Q: The target is a response regulator receiver domain-containing protein from unclassified Candidatus Kentron: MNNGERILVVDDDEGIVKEFKRALESEDYQVESAYSGEEAWEKYRQQQPVVVLTDYRMGGMSGIELAERIDKADPFTMVILATAFGDEENAVEAIHRHVFDYLRKPVDIDILIDTVKRAVTRANIYAKGKYAKGKNSSSG

The starting nanobody, numbered sequentially along its chain, is: QVQLQESGGGLVQAGGSLRLSCAVSGITFSDARMYWYRQAPGKQRELVAIIFMSGNAIYADSAKGRFTISRDNTKNTVYLQMDNLKPEDTAVYYCNADYFGVEYWGQGTQVTVSS

This is the structural model for those sequences.
């Protein structure tokens, strides 16, 4: 049962944003839209969504850079990366560190919905203080 | 008590195949991001593959094209299918789970590839 959690959808393709927003709103999420990494960062700071679903390659700030900024600002926000490109050599470490889950385009809508639900659940668990995001992997 | 138990290792001829399994208990498996690592004698442990909760996977360069990671959430098990094995694949293979930022490790299974 969803509690109307706020999701930010980020993609420079308006058609993709519309499709994802429609699917997630049908599941009773509050969905905000951004069409660049820079716009997404500003809306993130203003609206504090619990989940950010972002494209990787956008003009300007990439989805990976956005994920890094969000992770540093609030480790309880879950970032999902959707990408058409598989440049895994350049992104594997960043995806491992900053991204909750990784989706290949074209994205199956059922998989999208399941992934967002899992991210929301994990964000809610973090907010209740049961687990600390990333602490064990960063201890040296 | 969280447990990760690898199996499926052994001795195999070069060019052959093995399928490793890692059975996981003590956590909600579908919420864990799963990894395979390996460590050859005298070498540092290295990443082989990652499979996310969505089922999407990424691979280290050494594994691309020859190894396939998969998961079965109904059996709480992650697999590594290793094809076209080479002597340099000889190592102890470790299963690793990242569950809400906490890592759990298996004890490893030996894979030995002979010419």
């Amino acid at each position: 049962m969803n509690n109307g959690e706020r999701i930010l959808v980020v993609d420079d393709d308006e058609g993709i944003v519309k499709e994802f927003k429609r699917a997630l709103e049908s599941e009773d999420y509050q969905v905000e839209s951004a069409y660049s990494g820079e716009e997404a960062w500003e809306k993130y700071r203003q609206q504090q969504p619990v989940v950010v679903l972002t494209d990787y390659r956008m003009g300007g700030m990439s989805g990976i850079e956005l994920a890094e900024r969000i992770d540093k600002a609030d480790p309880f926000t879950m970032v999902i990366l959707a990408t058409a490109f598989g440049d895994e050599e350049n992104a594997v470490e960043a995806i491992h560190r900053h991204v909750f889950d990784y989706l290949r385009k074209p994205v199956d809508i059922d998989i999208l919905i399941d992934t967002v639900k899992r991210a929301v659940t994990r964000a809610n668990i973090y907010a209740k203080g049961k687990y600390a995001k990333g602490k064990n992997s960063s201890s040296g | 008590q969280v447990q990760l138990q690898e199996s499926g290792g052994g001795l195999v001829q070069a060019g052959g195949s093995l399928r490793l399994s890692c059975a996981v208990s003590g956590i909600t498996f579908s919420d864990a991001r799963m990894y395979w690592y390996r460590q050859a004698p005298g070498k540092q442990r290295e990443l082989v593959a990652i499979i996310f909760m969505s089922g999407n996977a990424i691979y280290a360069d050494s594994a691309k094209g020859r190894f396939t990671i998969s998961r079965d959430n109904t059996k709480n098990t992650v697999y590594l299918q290793m094809d076209n094995l080479k002597p340099e694949d000889t190592a102890v293979y470790y299963c690793n789970a990242d569950y809400f930022g906490v890592e759990y490790w298996g004890q490893g299974t030996q894979v030995t590839v002979s010419s």

A: All structures here are computed, and every verdict on binding comes from assessing those models rather than from measurement.

Q: In the binder's CDR1, Asp31 forms a salt bridge with the target's Arg118. Is the D31R mutant predicted to be an improvement over the starting design?

A: No, it's a large step backward, and the model cannot place the nanobody reliably. The replacement probably turns an attraction into repulsion between positive charges.

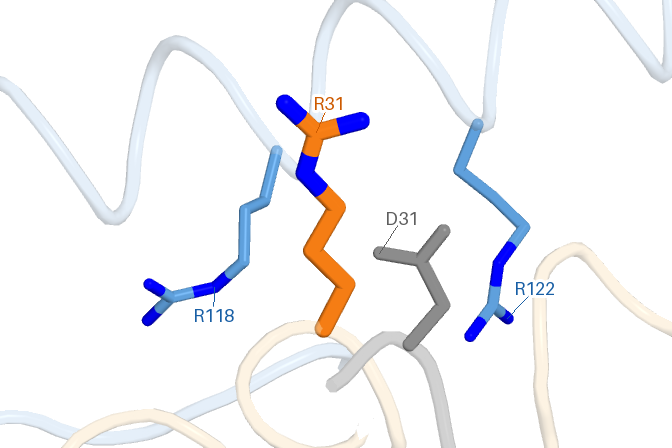
D31R beside the target's Arg118 and Arg122, with the old side chain in gray, the new one in orange and target residues in blue. In every panel, a dashed line is a polar contact in that particular model; the text goes by what most predictions agree on, which may be fewer bonds.

Q: In CDR2, Ile50 rests against the target's His96, and Phe52 against its Ile95, Asp101 and Tyr102. Would the binder be expected to bind better or worse after I50F and F52Y together?

A: Far worse, apparently, with no dependable docking arrangement. Both replacements add bulk and may crowd a close fit, but their effects cannot be separated.

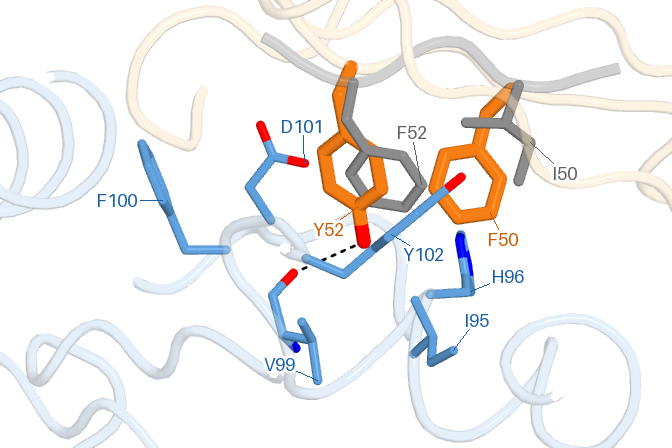
I50F and F52Y with target residues including Ile95, His96, Asp101 and Tyr102.

Q: Asn56 in CDR2 lies against the target's Tyr102 and hydrogen-bonds to its backbone. How would N56R change the predicted engagement?

A: It weakens engagement greatly, leaving the binding geometry uncertain. Arginine is probably too long to make that close backbone bond, and it brings positive charge near the target's Arg104.

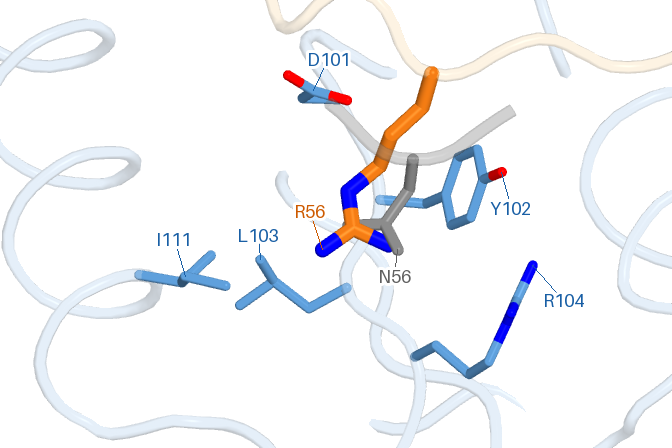
N56R near the target's Tyr102, Leu103 and Arg104.

Q: Ala32 in CDR1 has no consistent contact with the target. Does A32Y improve on the reference in the predictions?

A: No, it's on par. Tyr32 makes no consistent contact either. Elsewhere, the binder's Tyr99 gains a hydrogen bond and close contact with the target's Arg122, while the binder's Phe100 leaves Ile125 for the target's own Phe100. These shifts may offset each other.

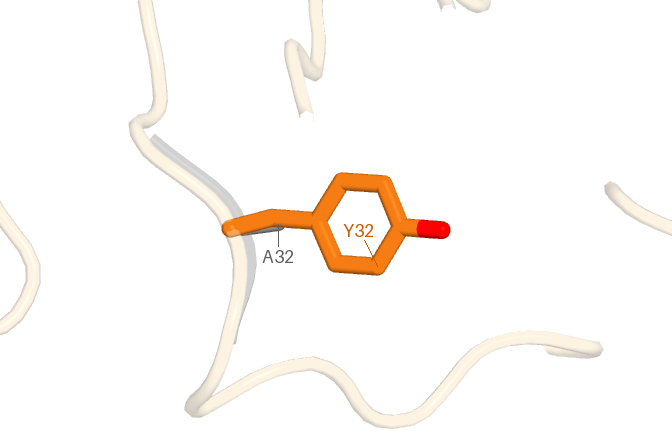
A32Y, with no target residue close enough to be drawn.

Q: Ser30 in CDR1 only grazes the target's Arg118. Should binding be better or worse after S30Y?

A: Neither, it is predicted to be similar. The tyrosine lies against Arg118 and hydrogen-bonds to it, but perhaps adds little at an arginine already paired with the binder's Asp31. The starting design remains the reference.

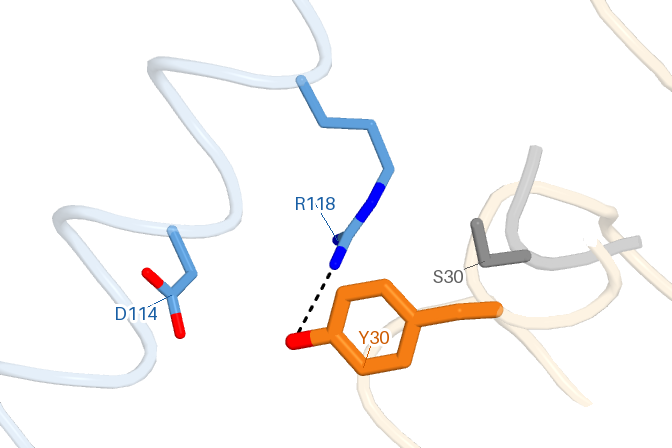
S30Y with the target's Asp114 and Arg118.

Q: Glu103 in CDR3 makes no lasting contact with the target. What does E103D do to the modelled engagement?

A: It strengthens engagement, and this mutant becomes the reference. Asp103 makes no lasting contact either, so the contacts don't explain the gain. A shorter side chain with the same charge might influence how the loop sits.

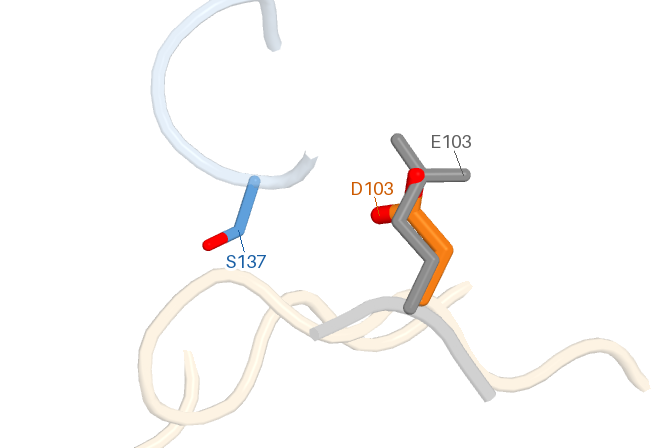
E103D with the target's Ser137.

Q: Arg33 in CDR1 hydrogen-bonds to the target's backbone at His96 and Val99. Is R33I a predicted improvement over the new reference?

A: No, it's a major step backward, and no trustworthy complex emerges. Arginine can reach backbone carbonyl oxygens and donate hydrogen bonds to them. Isoleucine's side chain can do neither, which likely removes an anchor.

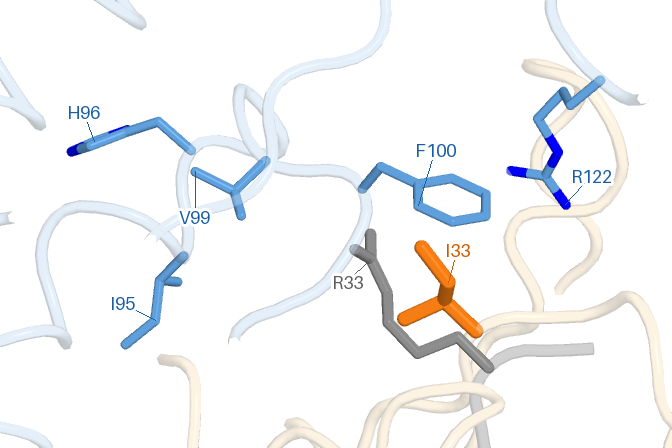
R33I with target residues including His96, Val99 and Phe100.

Q: Ser54 in CDR2 hydrogen-bonds to the target's Asp101 and to the backbone of Tyr102, while Val102 in CDR3 has no regular target contact. Would modelled binding be better or worse after S54Y with V102F?

A: Much worse, apparently, and the nanobody's placement is unresolved. A tyrosine ring could hardly hold its hydroxyl where serine does, which makes S54Y a suspect, though V102F may contribute.

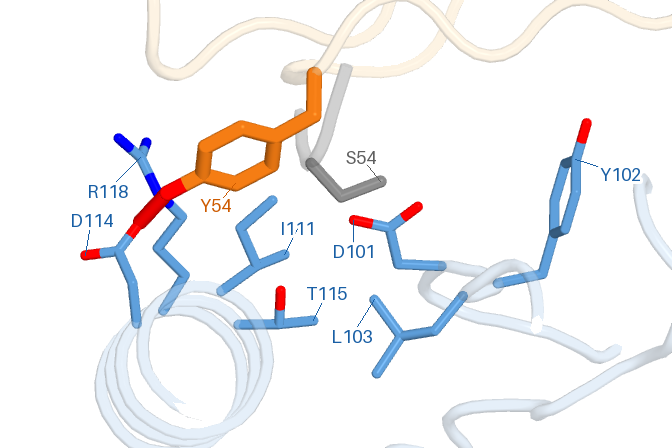
S54Y with target residues including Asp101, Tyr102 and Leu103.

Q: How would S54G alone, at that same serine bonded to the target's Asp101 and Tyr102, alter the predicted engagement?

A: It weakens engagement sharply, again with no reliable placement. Glycine cannot crowd anything, but it lacks the hydroxyl and may loosen the loop. With the tyrosine result, this suggests that the target's strand favors a small hydrogen-bonding side chain here.

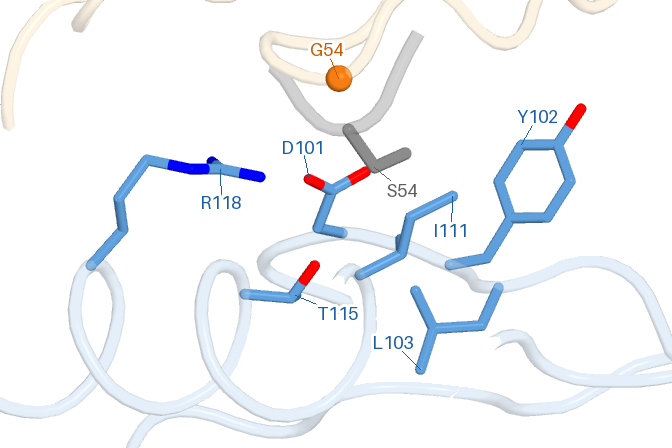
S54G near the target's Asp101, Tyr102 and Leu103.

Q: In the reference, Asp31 pairs with the target's Arg118 and bonds through its backbone to Arg122. Ile58 in CDR2 sits against the target's Val92, Ile95 and Tyr102. Is D31R combined with I58L computed to be an improvement?

A: No, it's a long step backward. Arg31 merely brushes Arg122, and the binder's Met53 loses contact with Arg118. Leu58 keeps isoleucine's partners and adds the target's Glu88. Since D31R alone was so damaging to the starting design, charge reversal is the likelier cause, and the effect of leucine by itself is unknown.

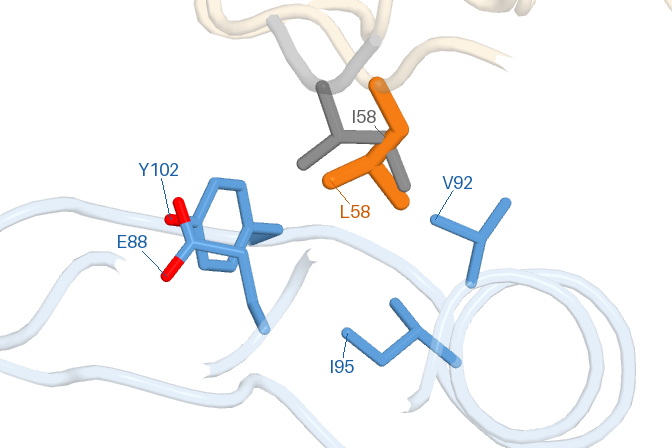
I58L with the target's Glu88, Val92, Ile95 and Tyr102.

Q: D31N puts a neutral amide in place of the aspartate that holds the target's Arg118 and Arg122. Is binding expected to be better or worse?

A: Worse, apparently, though less severely than with arginine. Asn31 hydrogen-bonds to Arg118, but the salt bridge and the backbone bond to Arg122 are gone. Negative does best, neutral worse and positive worst, so charge itself seems to matter.

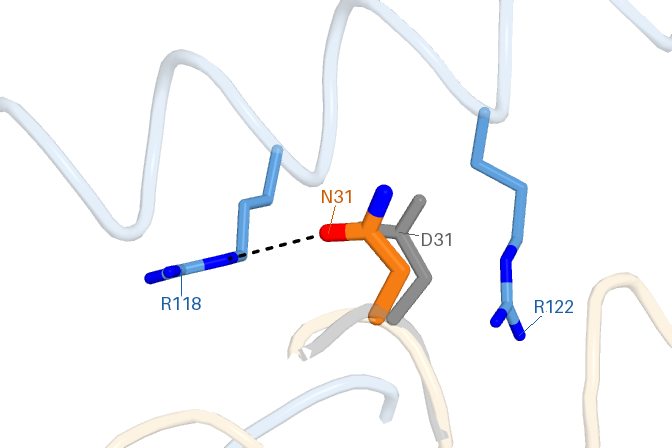
D31N beside the target's Arg118 and Arg122.

Q: How would I58A, at the isoleucine touching the target's Val92, Ile95 and Tyr102, change engagement in the model?

A: It weakens engagement. Ala58 reaches only Val92, and the binder's Arg33 loses its bond to the His96 backbone. The binder's Lys64 gains a bond to the target's Glu89 backbone and its Phe100 meets Thr121, but these seem not to repay the loss. Alanine is probably too small to cover this hydrophobic patch.

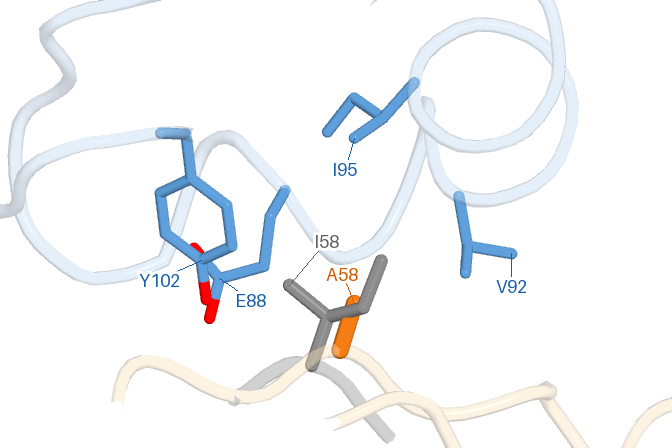
I58A with the target's Glu88, Val92, Ile95 and Tyr102.

Q: Tyr59 in CDR2 has only glancing contact with the target's Val92. Does Y59T come out ahead of the reference in the predictions?

A: No, it's a step backward. Thr59 touches Val92 just as lightly, while the binder's Tyr35 loses a hydrogen bond to the target's His96. The effect looks indirect, perhaps because the ring helps support the nanobody's binding face.

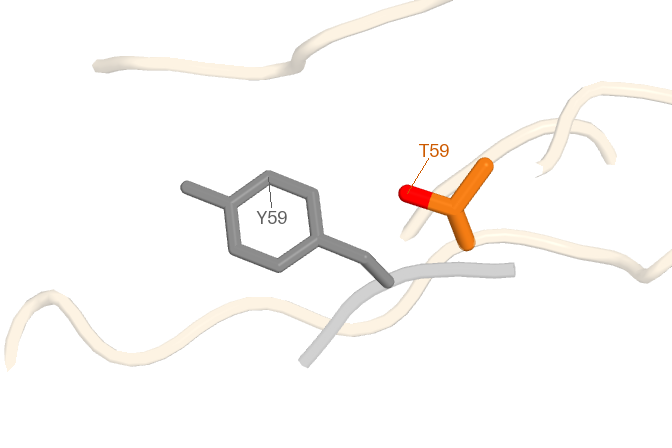
Y59T, with no target residue near enough to be shown.

Q: The binder's Phe52 nestles against the target's Ile95, Phe100, Asp101 and Tyr102. The binder's own Phe100, in CDR3, lies against the target's Arg122 and Ile125. Would predicted binding be better or worse after F52N and F100L?

A: Far worse, apparently, with no convincing bound arrangement. Losing both rings probably strips away much of the nonpolar contact, although neither replacement can be blamed individually.

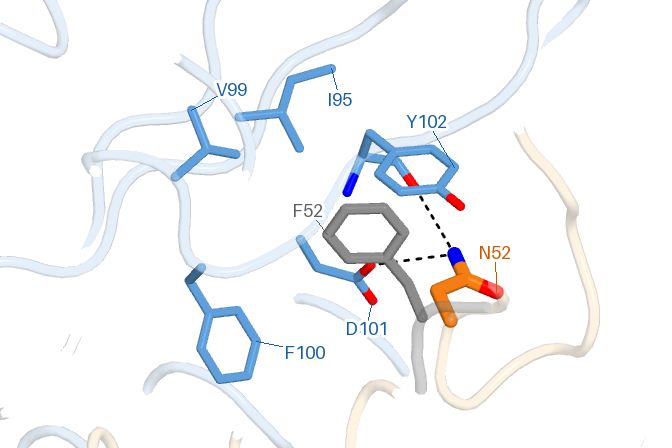
F52N with target residues including Ile95, Phe100, Asp101 and Tyr102.

Q: The binder's Val102 has no persistent contact with the target. How would V102T affect the computed engagement?

A: It leaves engagement essentially unchanged. Threonine is similar in shape and also makes no persistent contact, so its added polarity seems to matter little. The reference still carries only E103D.

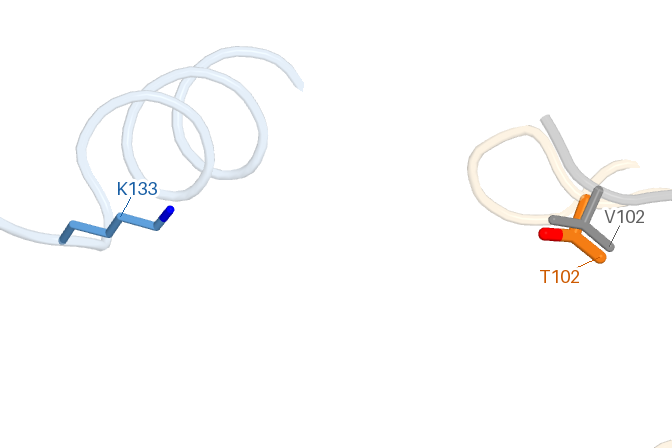
V102T with the target's Lys133.

Q: Gly101 in CDR3 just skims the target's Tyr126 and Lys133. Is G101R a predicted improvement over the reference?

A: Yes, an improvement, and it is carried forward with E103D. Arg101 lies against the target's Pro75 and Tyr126 and hydrogen-bonds to the Pro75 backbone. The binder's Ile58 also picks up contact with Glu88. The long side chain likely fills space that glycine left empty and finds a carbonyl for its polar tip.

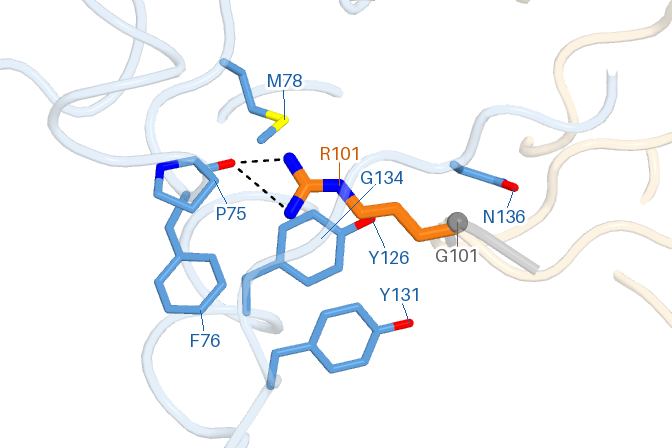
G101R with target residues including Pro75, Phe76, Tyr126 and Tyr131.

Q: Tyr35 in CDR1 leans on the target's His96, and Asn56 touches its Tyr102 and bonds to that backbone. Would the binder be expected to bind better or worse after Y35T and N56S?

A: Better, and both replacements join the reference. Ser56 preserves asparagine's contacts, which fits a preference for short polar side chains there. Thr35 hardly reaches His96, but the binder's framework Leu47 now meets it, and the binder's Phe100 gains the target's Tyr131.

Some contacts go: the binder's Arg33 loses a bond to the target's Phe100 backbone, Met53 leaves Asp101, and Lys64 loses its salt bridge with Glu89. Smaller side chains may let the surfaces settle together differently, but neither replacement can be credited alone.

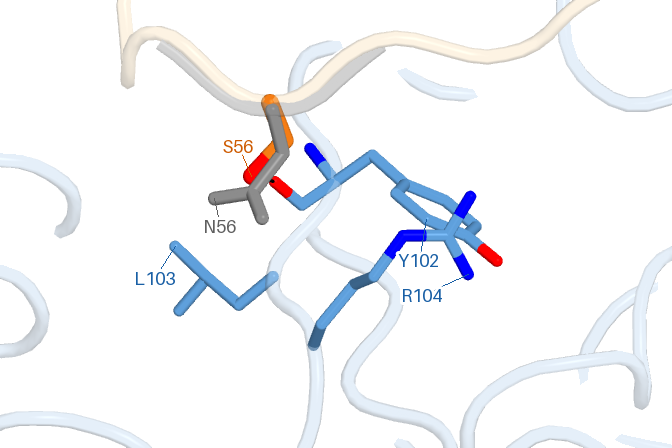
N56S with the target's Tyr102, Leu103 and Arg104.

Q: Which design is best overall?

A: The one with Y35T, N56S, G101R and E103D. It is predicted to bind far better than the starting design, and its interface is modelled with confidence: QVQLQESGGGLVQAGGSLRLSCAVSGITFSDARMTWYRQAPGKQRELVAIIFMSGSAIYADSAKGRFTISRDNTKNTVYLQMDNLKPEDTAVYYCNADYFRVDYWGQGTQVTVSS

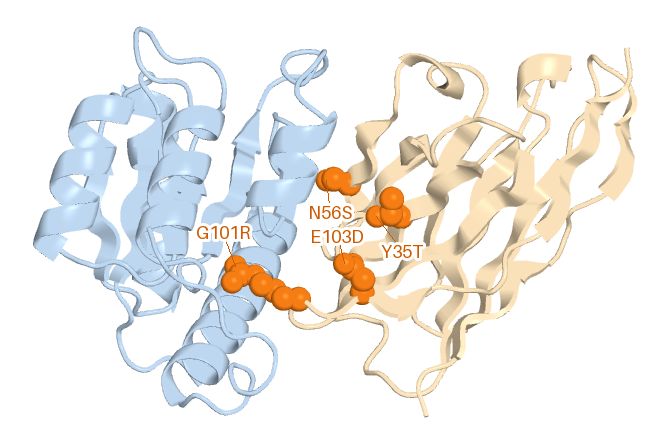
The whole final complex, with the target in pale blue, the binder in pale orange and side chains that differ from the start as orange spheres.

Q: What does this target want from a binder?

A: The predictions favor a negative charge at binder position 31, facing the target's Arg118, and a long hydrogen-bond donor such as Arg33 for the backbone at His96 and Val99. Along the target's Asp101 and Tyr102 strand, they favor small polar side chains: serine at 54, and serine or asparagine at 56.

Nonpolar contact comes from the binder's Leu47, Ile50, Phe52, Met53 and Ile58, which together cover the target's surface from Val92 to Tyr102. In CDR3, Phe100 lies against the target's Arg122, Ile125, Tyr126 and Tyr131, and arginine is favored at 101 to reach Pro75 and Tyr126. The support for keeping Ile50, Phe52 and the binder's Phe100 comes only from paired replacements. Tyr59 and Asp103 are favored too, apparently for indirect reasons.

The predictions argue against removing or reversing the charge at 31, placing isoleucine at 33 or arginine at 56, giving up serine at 54, and shrinking 58 to alanine. Adding tyrosine at 30 or 32 brings no predicted benefit, even where new contacts appear.